Single-residue swaps in a minibinder against a bacterial phasin

The target is a bacterial phasin protein with the sequence: MNPAQPKSATDSHSTRQLSNALTQVDHLVQQGCAEISSIAQLALAWLETPKGHRHMDVVARALQSIRDSAETLADYAGTEAQAMGCGFEDAAEMRRAEAAEAAAKAMAHLLECRTHEPVRPQD

The starting binder is: MTLEERMNAELAKFVEASKKEVEEKIAEVKENPGKYSDRYNKAYLKIKYKQLDIAEEILEELAQ

Co-folded model of the target and the binder:
Amino acid sequence: MNPAQPKSATDSHSTRQLSNALTQVDHLVQQGCAEISSIAQLALAWLETPKGHRHMDVVARALQSIRDSAETLADYAGTEAQAMGCGFEDAAEMRRAEAAEAAAKAMAHLLECRTHEPVRPQD
Amino acid sequence: MTLEERMNAELAKFVEASKKEVEEKIAEVKENPGKYSDRYNKAYLKIKYKQLDIAEEILEELAQ
Repeated sequence: MNPAQPKSATDSHSTRQLSNALTQVDHLVQQGCAEISSIAQLALAWLETPKGHRHMDVVARALQSIRDSAETLADYAGTEAQAMGCGFEDAAEMRRAEAAEAAAKAMAHLLECRTHEPVRPQD
Repeated sequence: MTLEERMNAELAKFVEASKKEVEEKIAEVKENPGKYSDRYNKAYLKIKYKQLDIAEEILEELAQ
């Protein structure tokens, strides 16, 4: 019946499941971008008032909310795509993340062995 | 009424309408708990609550 769950998301997903996931991503992204625009509109309207000039904290919070909402959209869409086996990977971002991880590991090794014997690892 | 007072009143009306619309959207999600996945609803509500927080903050500042 279901002797082993396929590890590939594509192998375990019907056309209906893929269509539903894509529809939900499309709907959430459309709604999320509309909300980001609305938050920006609220901040811009606030800045048109004299009170807005004295209370810039609202603008800062609006910008933080826009950033957080954009990250939520990206996380949701990436998670759904990955679950369906269709995830996008930015090769340059992956290389930067791998380089940062390698640097962190090299630093940790250096701190552990810093008086001698960095013989095989290259910093 | 000064221009500043008129601008503040118009902003308050705009923000109140935006807040009401967001609250209606939040309620719609909560009243339809099987329509979308849990992951969708969590992300959607997180975004909507951010917008609601900003609207409420502006209304609080206008009331001072």

All structures and outcomes here are computed rather than measured, with each effect on binding inferred from how the interface of a predicted complex scores.

(1) The first variant applies Ala43Ser to the starting binder, which is the initial parent sequence. Ala43 lies in the binder's second helix, against target Tyr76. The swap comes out level in the prediction and is not kept. Serine only grazes target Leu28, Thr72 and Tyr76, which suggests that another small side chain fits here but gains nothing from a hydroxyl.

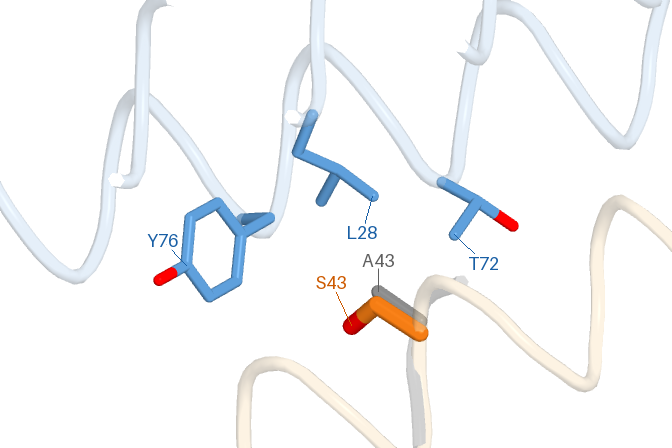
Ala43Ser with target Leu28, Thr72 and Tyr76, showing the old side chain in gray, the new one in orange and target residues in blue. These views use one predicted model apiece and draw its polar contacts as dashes; the discussion ignores those that don't recur across predictions.

(2) Glu4Arg reverses a charge early in the binder's first helix, where glutamate rests on target Pro50. The calculation disfavors this variant, and Glu4 stays. The modelled placement is too uncertain to assign contacts to the arginine. An acidic side chain may be better suited to the neighborhood of target Lys51, but that is conjecture.

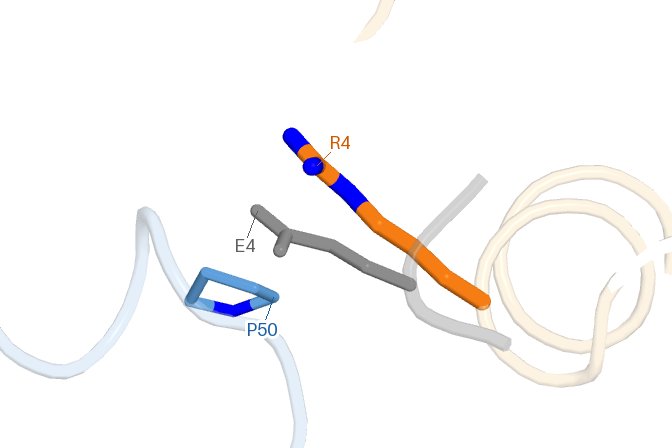
Glu4Arg in the binder, with target Pro50.

(3) Asn8Asp places an acid in the first helix, where asparagine makes only marginal contact with target Thr49 and Lys51. The variant comes out ahead in the prediction and becomes the parent sequence. Asp8 has no consistent partner, but the contacts around it shift: binder Leu3 gains target Glu48 and Thr49, and binder Glu4 also gains Thr49. Binder Leu11 leaves target Ala45 and Trp46, and binder Ser37 loses its hydrogen bond to target Gln24. The benefit may therefore be indirect, arising from a reseating of the first helix.

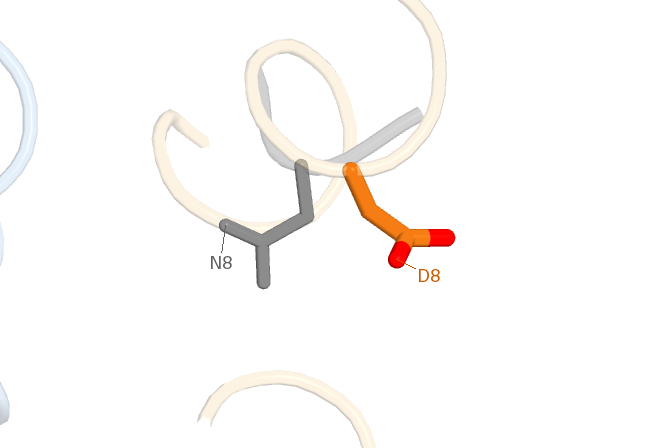
Asn8Asp, with the old binder overlaid on the new pose and no target residue near enough to draw.

(4) Ile54Tyr puts an aromatic ring in the second helix, where isoleucine meets target Arg61 and Ala62. The swap is computed to be unfavorable and is dropped. Tyrosine keeps those partners and adds target Ile39 and Val58, but binder Ile58 loses target Leu42, binder Glu57 loses target Val58, and binder Glu61 approaches the like-charged target Asp57. The bulky ring probably makes its contacts at its neighbors' expense.

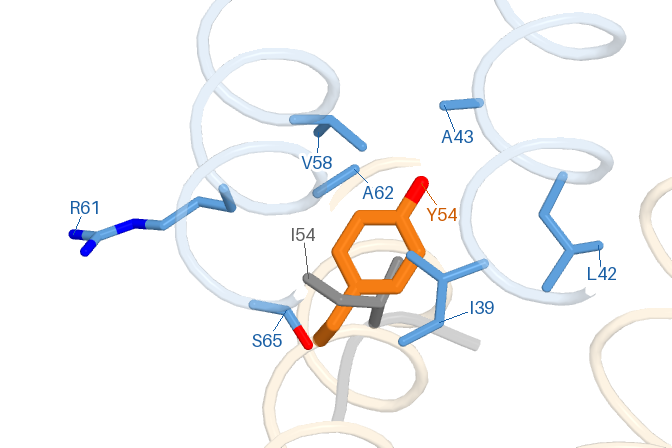
Ile54Tyr with target Ile39, Leu42, Val58, Arg61 and Ala62 among the residues drawn.

(5) Glu61Val removes a charge near the end of the second helix, where glutamate lies against target Trp46 and has a backbone hydrogen bond to target Lys51. By the score the variant is equivalent to the parent sequence, which stands. Valine contacts target Trp46, Lys51 and His55 without that bond. Binder Glu4 and Asp8 gain salt bridges to target Arg54 and Lys51, respectively, while binder Leu3 and Glu4 leave target Thr49, so gains and losses may cancel.

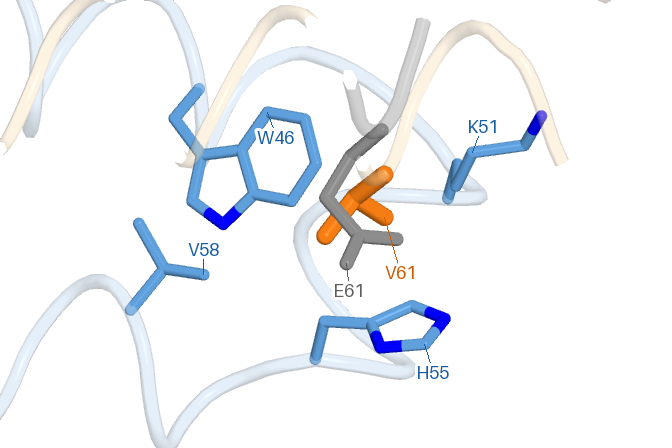
Glu61Val with target Trp46, Lys51, His55 and Val58.

(6) Leu62Phe enlarges the next binder residue, which also touches target Trp46 and has a backbone hydrogen bond to target Lys51. This variant comes out behind in the prediction, so leucine is retained. Phenylalanine still meets Trp46, but the hydrogen bond disappears, as does the contact of binder Glu4 with target Pro50. The rigid ring may keep this end of the helix from settling closely.

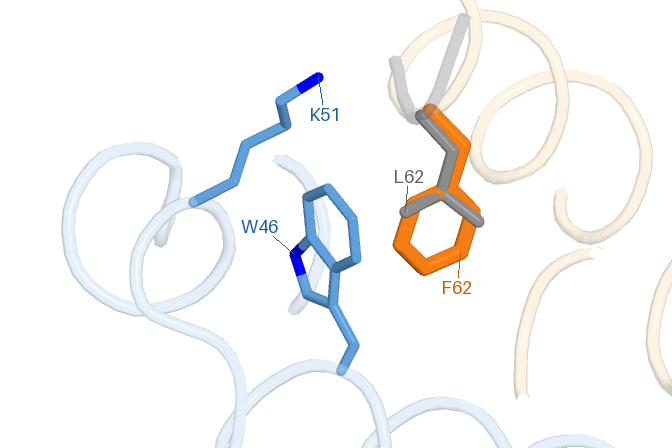
Leu62Phe with target Trp46 and Lys51.

(7) Ala43Leu adds bulk where alanine, in the current parent sequence, just brushes target Leu28 and Thr72. It is strongly disfavored by the calculation and is discarded. Leucine presses against target Leu28, Thr72 and Tyr76, while farther along the helix binder Lys50 and Ile58 lose their packing with target Asp68 and Leu42. Since serine is tolerated, the likely explanation is limited space, with a large residue propping the helix away from the target.

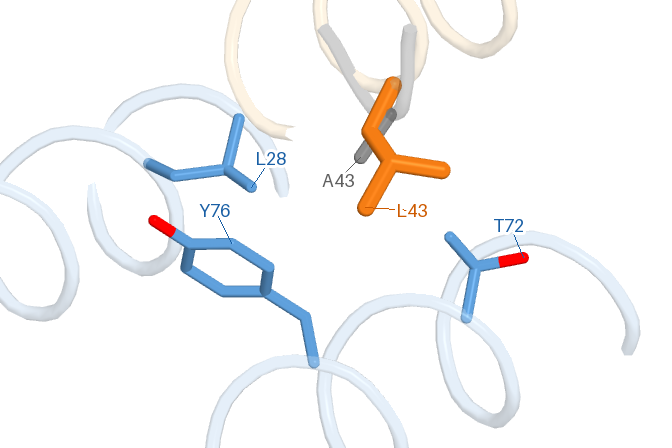
Ala43Leu with target Leu28, Thr72 and Tyr76.

(8) Lys50Met replaces a second-helix lysine that forms a salt bridge with target Asp68. The swap is computed to be neutral, and lysine remains. Methionine lies along target Ser65, Asp68 and Ser69. Its long, uncharged side chain seems to recover through packing roughly what the ion pair provides.

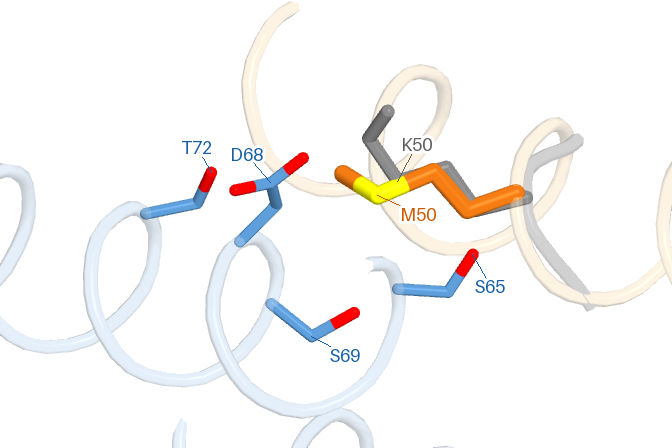
Lys50Met with target Ser65, Asp68, Ser69 and Thr72.

(9) Ile47Val shortens a second-helix residue nestled among target Gly32, Glu35, Ser69, Thr72 and Leu73. The calculation favors neither version, leaving the parent sequence unchanged. Valine keeps all of these partners except Gly32, so a smaller branched hydrophobic residue apparently fills the site well enough.

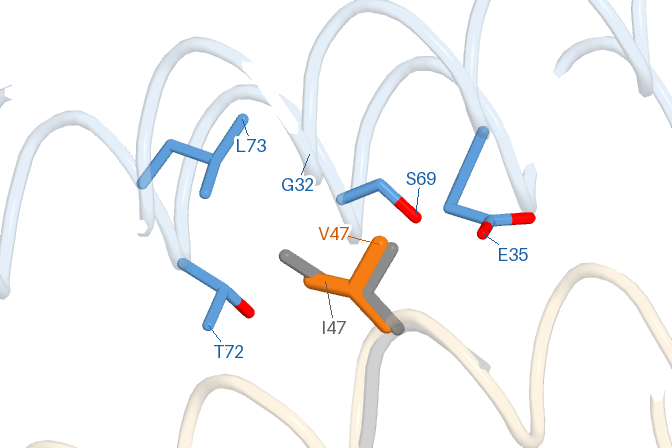
Ile47Val with target Gly32, Glu35, Ser69, Thr72 and Leu73.

(10) Tyr40Phe removes a hydroxyl early in the second helix, where tyrosine contacts target Gln24, His27, Leu28 and Tyr76 and hydrogen bonds to His27. The prediction puts the variant about even with the parent sequence, and it is not adopted. Phenylalanine loses the bond but keeps the same neighbors, while some first-helix contacts rearrange. The ring appears to matter more than the hydroxyl.

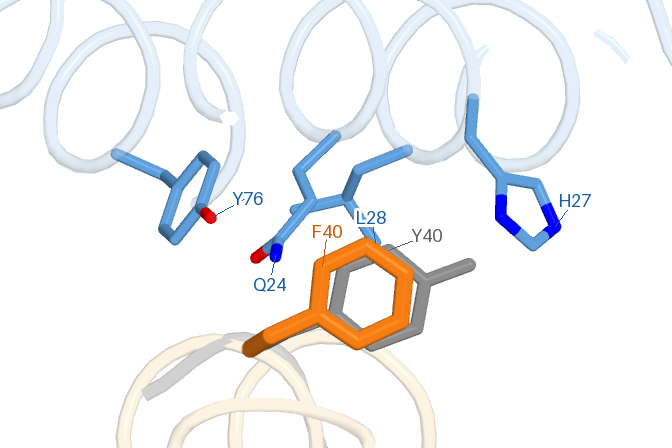
Tyr40Phe with target Gln24, His27, Leu28 and Tyr76, the old binder overlaid on the new pose.

(11) Gln51His alters the middle of the second helix, where glutamine hydrogen bonds to target Glu35 and Ser38 and touches target Ile39. The variant is far superior by the score and becomes the parent sequence, carrying Asn8Asp+Gln51His. Histidine keeps the hydrogen bond to Glu35 and fits against Glu35, Ser38 and Ile39, while binder Glu61 gains contact with target His55. A flat ring that can both donate a hydrogen bond and pack plausibly suits this partly polar, partly hydrophobic patch.

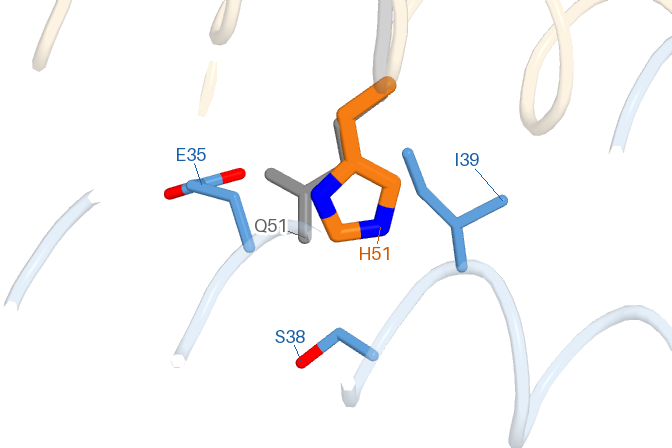
Gln51His with target Glu35, Ser38 and Ile39.

(12) His51Val exchanges that histidine, with its contacts to target Glu35, Ser38 and Ile39, for a short nonpolar residue. The variant falls far behind in the prediction, and histidine is kept. Valine still touches Glu35 and Ile39, but it misses Ser38 and offers no side-chain hydrogen bond. This position probably needs both reach and a polar partner for the target's carboxylate, which glutamine and histidine each supply.

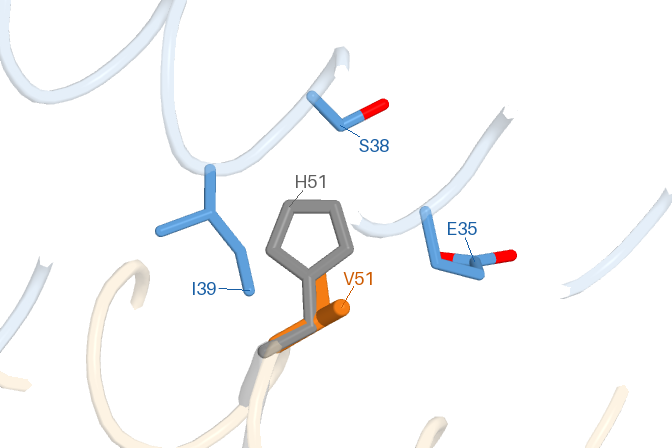
His51Val with target Glu35, Ser38 and Ile39.

(13) Tyr36Arg changes the loop between the binder's helices, where tyrosine leans on target Gln24. The computed result is essentially unchanged, so tyrosine stays. Arginine only skims target Gln24 and His27, and the remaining contacts hold, suggesting that this side chain contributes little.

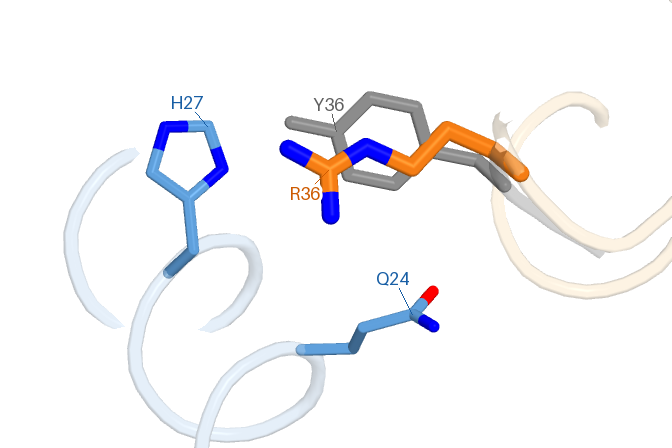
Tyr36Arg with target Gln24 and His27.

(14) Leu3Val trims a residue at the start of the first helix that lies against target Glu48 and Thr49. The variant is comparable to the parent sequence by the score and is not carried forward. Valine retains just a faint contact with Thr49, so the packing of leucine at this edge of the interface seems dispensable.

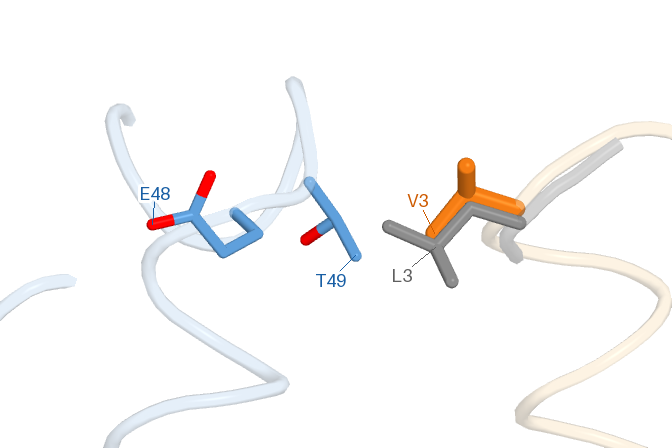
Leu3Val with target Glu48 and Thr49.

(15) Glu4Tyr replaces a glutamate that now contacts target Thr49, Pro50 and Lys51 and hydrogen bonds to the Lys51 backbone. The swap is computed to be highly unfavorable and is rejected. Tyrosine stays on Thr49 and Pro50 but loses Lys51 altogether. Binder Leu62 also loses its backbone bond to that lysine, and binder Glu61 leaves target His55. Together with the arginine result, this suggests that the carboxylate helps anchor both ends of the binder around target Lys51.

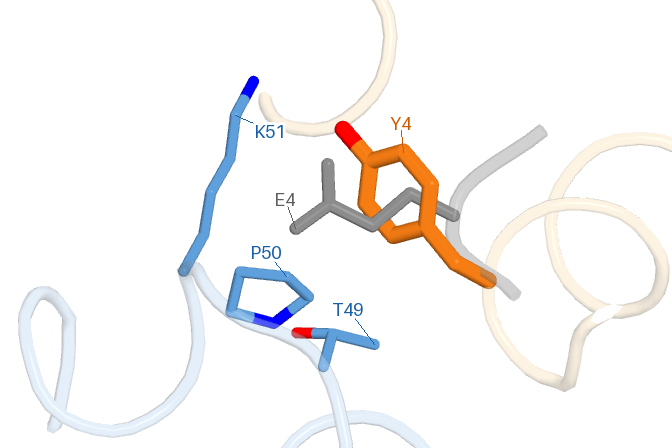
Glu4Tyr with target Thr49, Pro50 and Lys51.

(16) Tyr40Phe recurs in the parent sequence containing His51, where tyrosine touches target Gln24, Leu28 and Tyr76 and hydrogen bonds to target His27. The calculation again shows no clear preference, and Tyr40 remains. Phenylalanine lies against all of these residues without the bond. Elsewhere, binder Tyr44 gains packing with target Gln31, and binder Glu57 loses packing with target Arg61. A matching outcome in a different background supports the inference that the hydroxyl is optional.

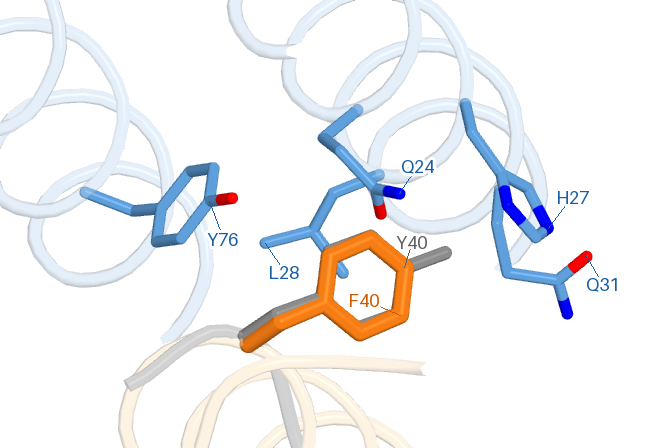
Tyr40Phe with target Gln24, His27, Leu28, Gln31 and Tyr76.

(17) Glu61Ile puts a branched hydrophobic residue where glutamate contacts target Trp46 and His55 and has a backbone hydrogen bond to target Lys51. The variant is favored by the calculation and becomes the parent sequence. Isoleucine preserves these interactions and adds packing against Lys51, with no other contacts changing. Valine reaches the same residues but lacks the backbone bond, so the gain may depend on combining nonpolar packing with that bond. The comparison is imperfect, because the two swaps have different parent sequences.

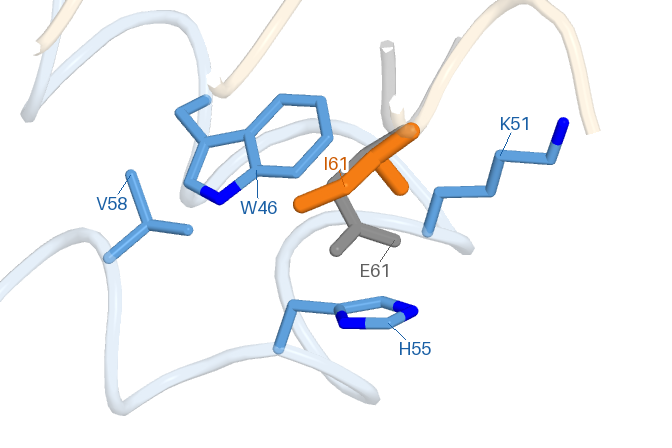
Glu61Ile with target Trp46, Lys51, His55 and Val58.

(18) Ile54Tyr is repeated with binder His51 and Ile61 in place, and with Ile54 still resting on target Arg61 and Ala62. The variant is far inferior by the score and is not kept. Tyrosine spreads across target Ile39, Leu42, Val58, Arg61 and Ala62 and hydrogen bonds to the Val58 backbone, while binder Lys35 loses a backbone bond to target Gln24. The contacts alone do not explain so large a penalty, although both tyrosine variants are consistent with too much bulk here.

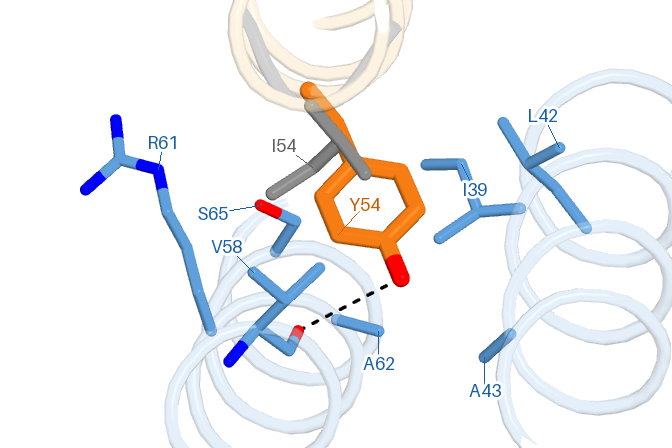
Ile54Tyr with target Ile39, Leu42, Val58, Arg61 and Ala62 among the residues drawn.

The best design overall is Asn8Asp+Gln51His+Glu61Ile, which comes out far ahead of the starting binder in the prediction and has a confidently modelled interface. Its sequence is: MTLEERMDAELAKFVEASKKEVEEKIAEVKENPGKYSDRYNKAYLKIKYKHLDIAEEILEILAQ

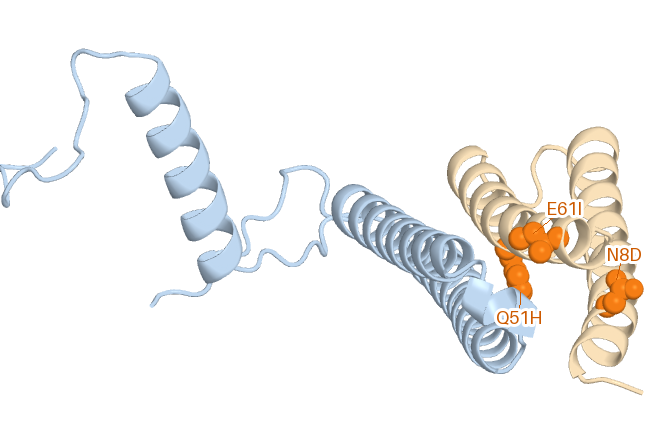
The whole final complex, with the target in pale blue, the binder in pale orange and the side chains of Asn8Asp+Gln51His+Glu61Ile as orange spheres.

Against this target, the predictions favor a binder whose second helix carries most of the interface. At its center they prefer histidine at position 51, hydrogen bonded to target Glu35 and lying against target Ser38 and Ile39. Toward the binder's loop, they accept tyrosine or phenylalanine at 40, alanine or serine at 43, isoleucine or valine at 47, and lysine or methionine at 50. Binder Arg39, Lys48 and Glu57 form modelled salt bridges with target Glu80, Glu35 and Arg61, respectively, and binder Ile58 covers target Leu42, Trp46 and Val58, although no swap tests these positions.

Around target Trp46 and Lys51, the predictions favor binder Ile61 and Leu62 with their backbone hydrogen bonds intact. The first helix supports them with Glu4, which bonds to the backbone of target Lys51, and also benefits, apparently indirectly, from Asp8. The calculation disfavors replacing binder Glu4 with arginine or tyrosine, placing a short nonpolar residue at 51, and adding bulk as leucine at 43, tyrosine at 54 or phenylalanine at 62. At binder positions 43 and 54 in particular, a larger side chain touches more of the target yet is predicted to bind less well.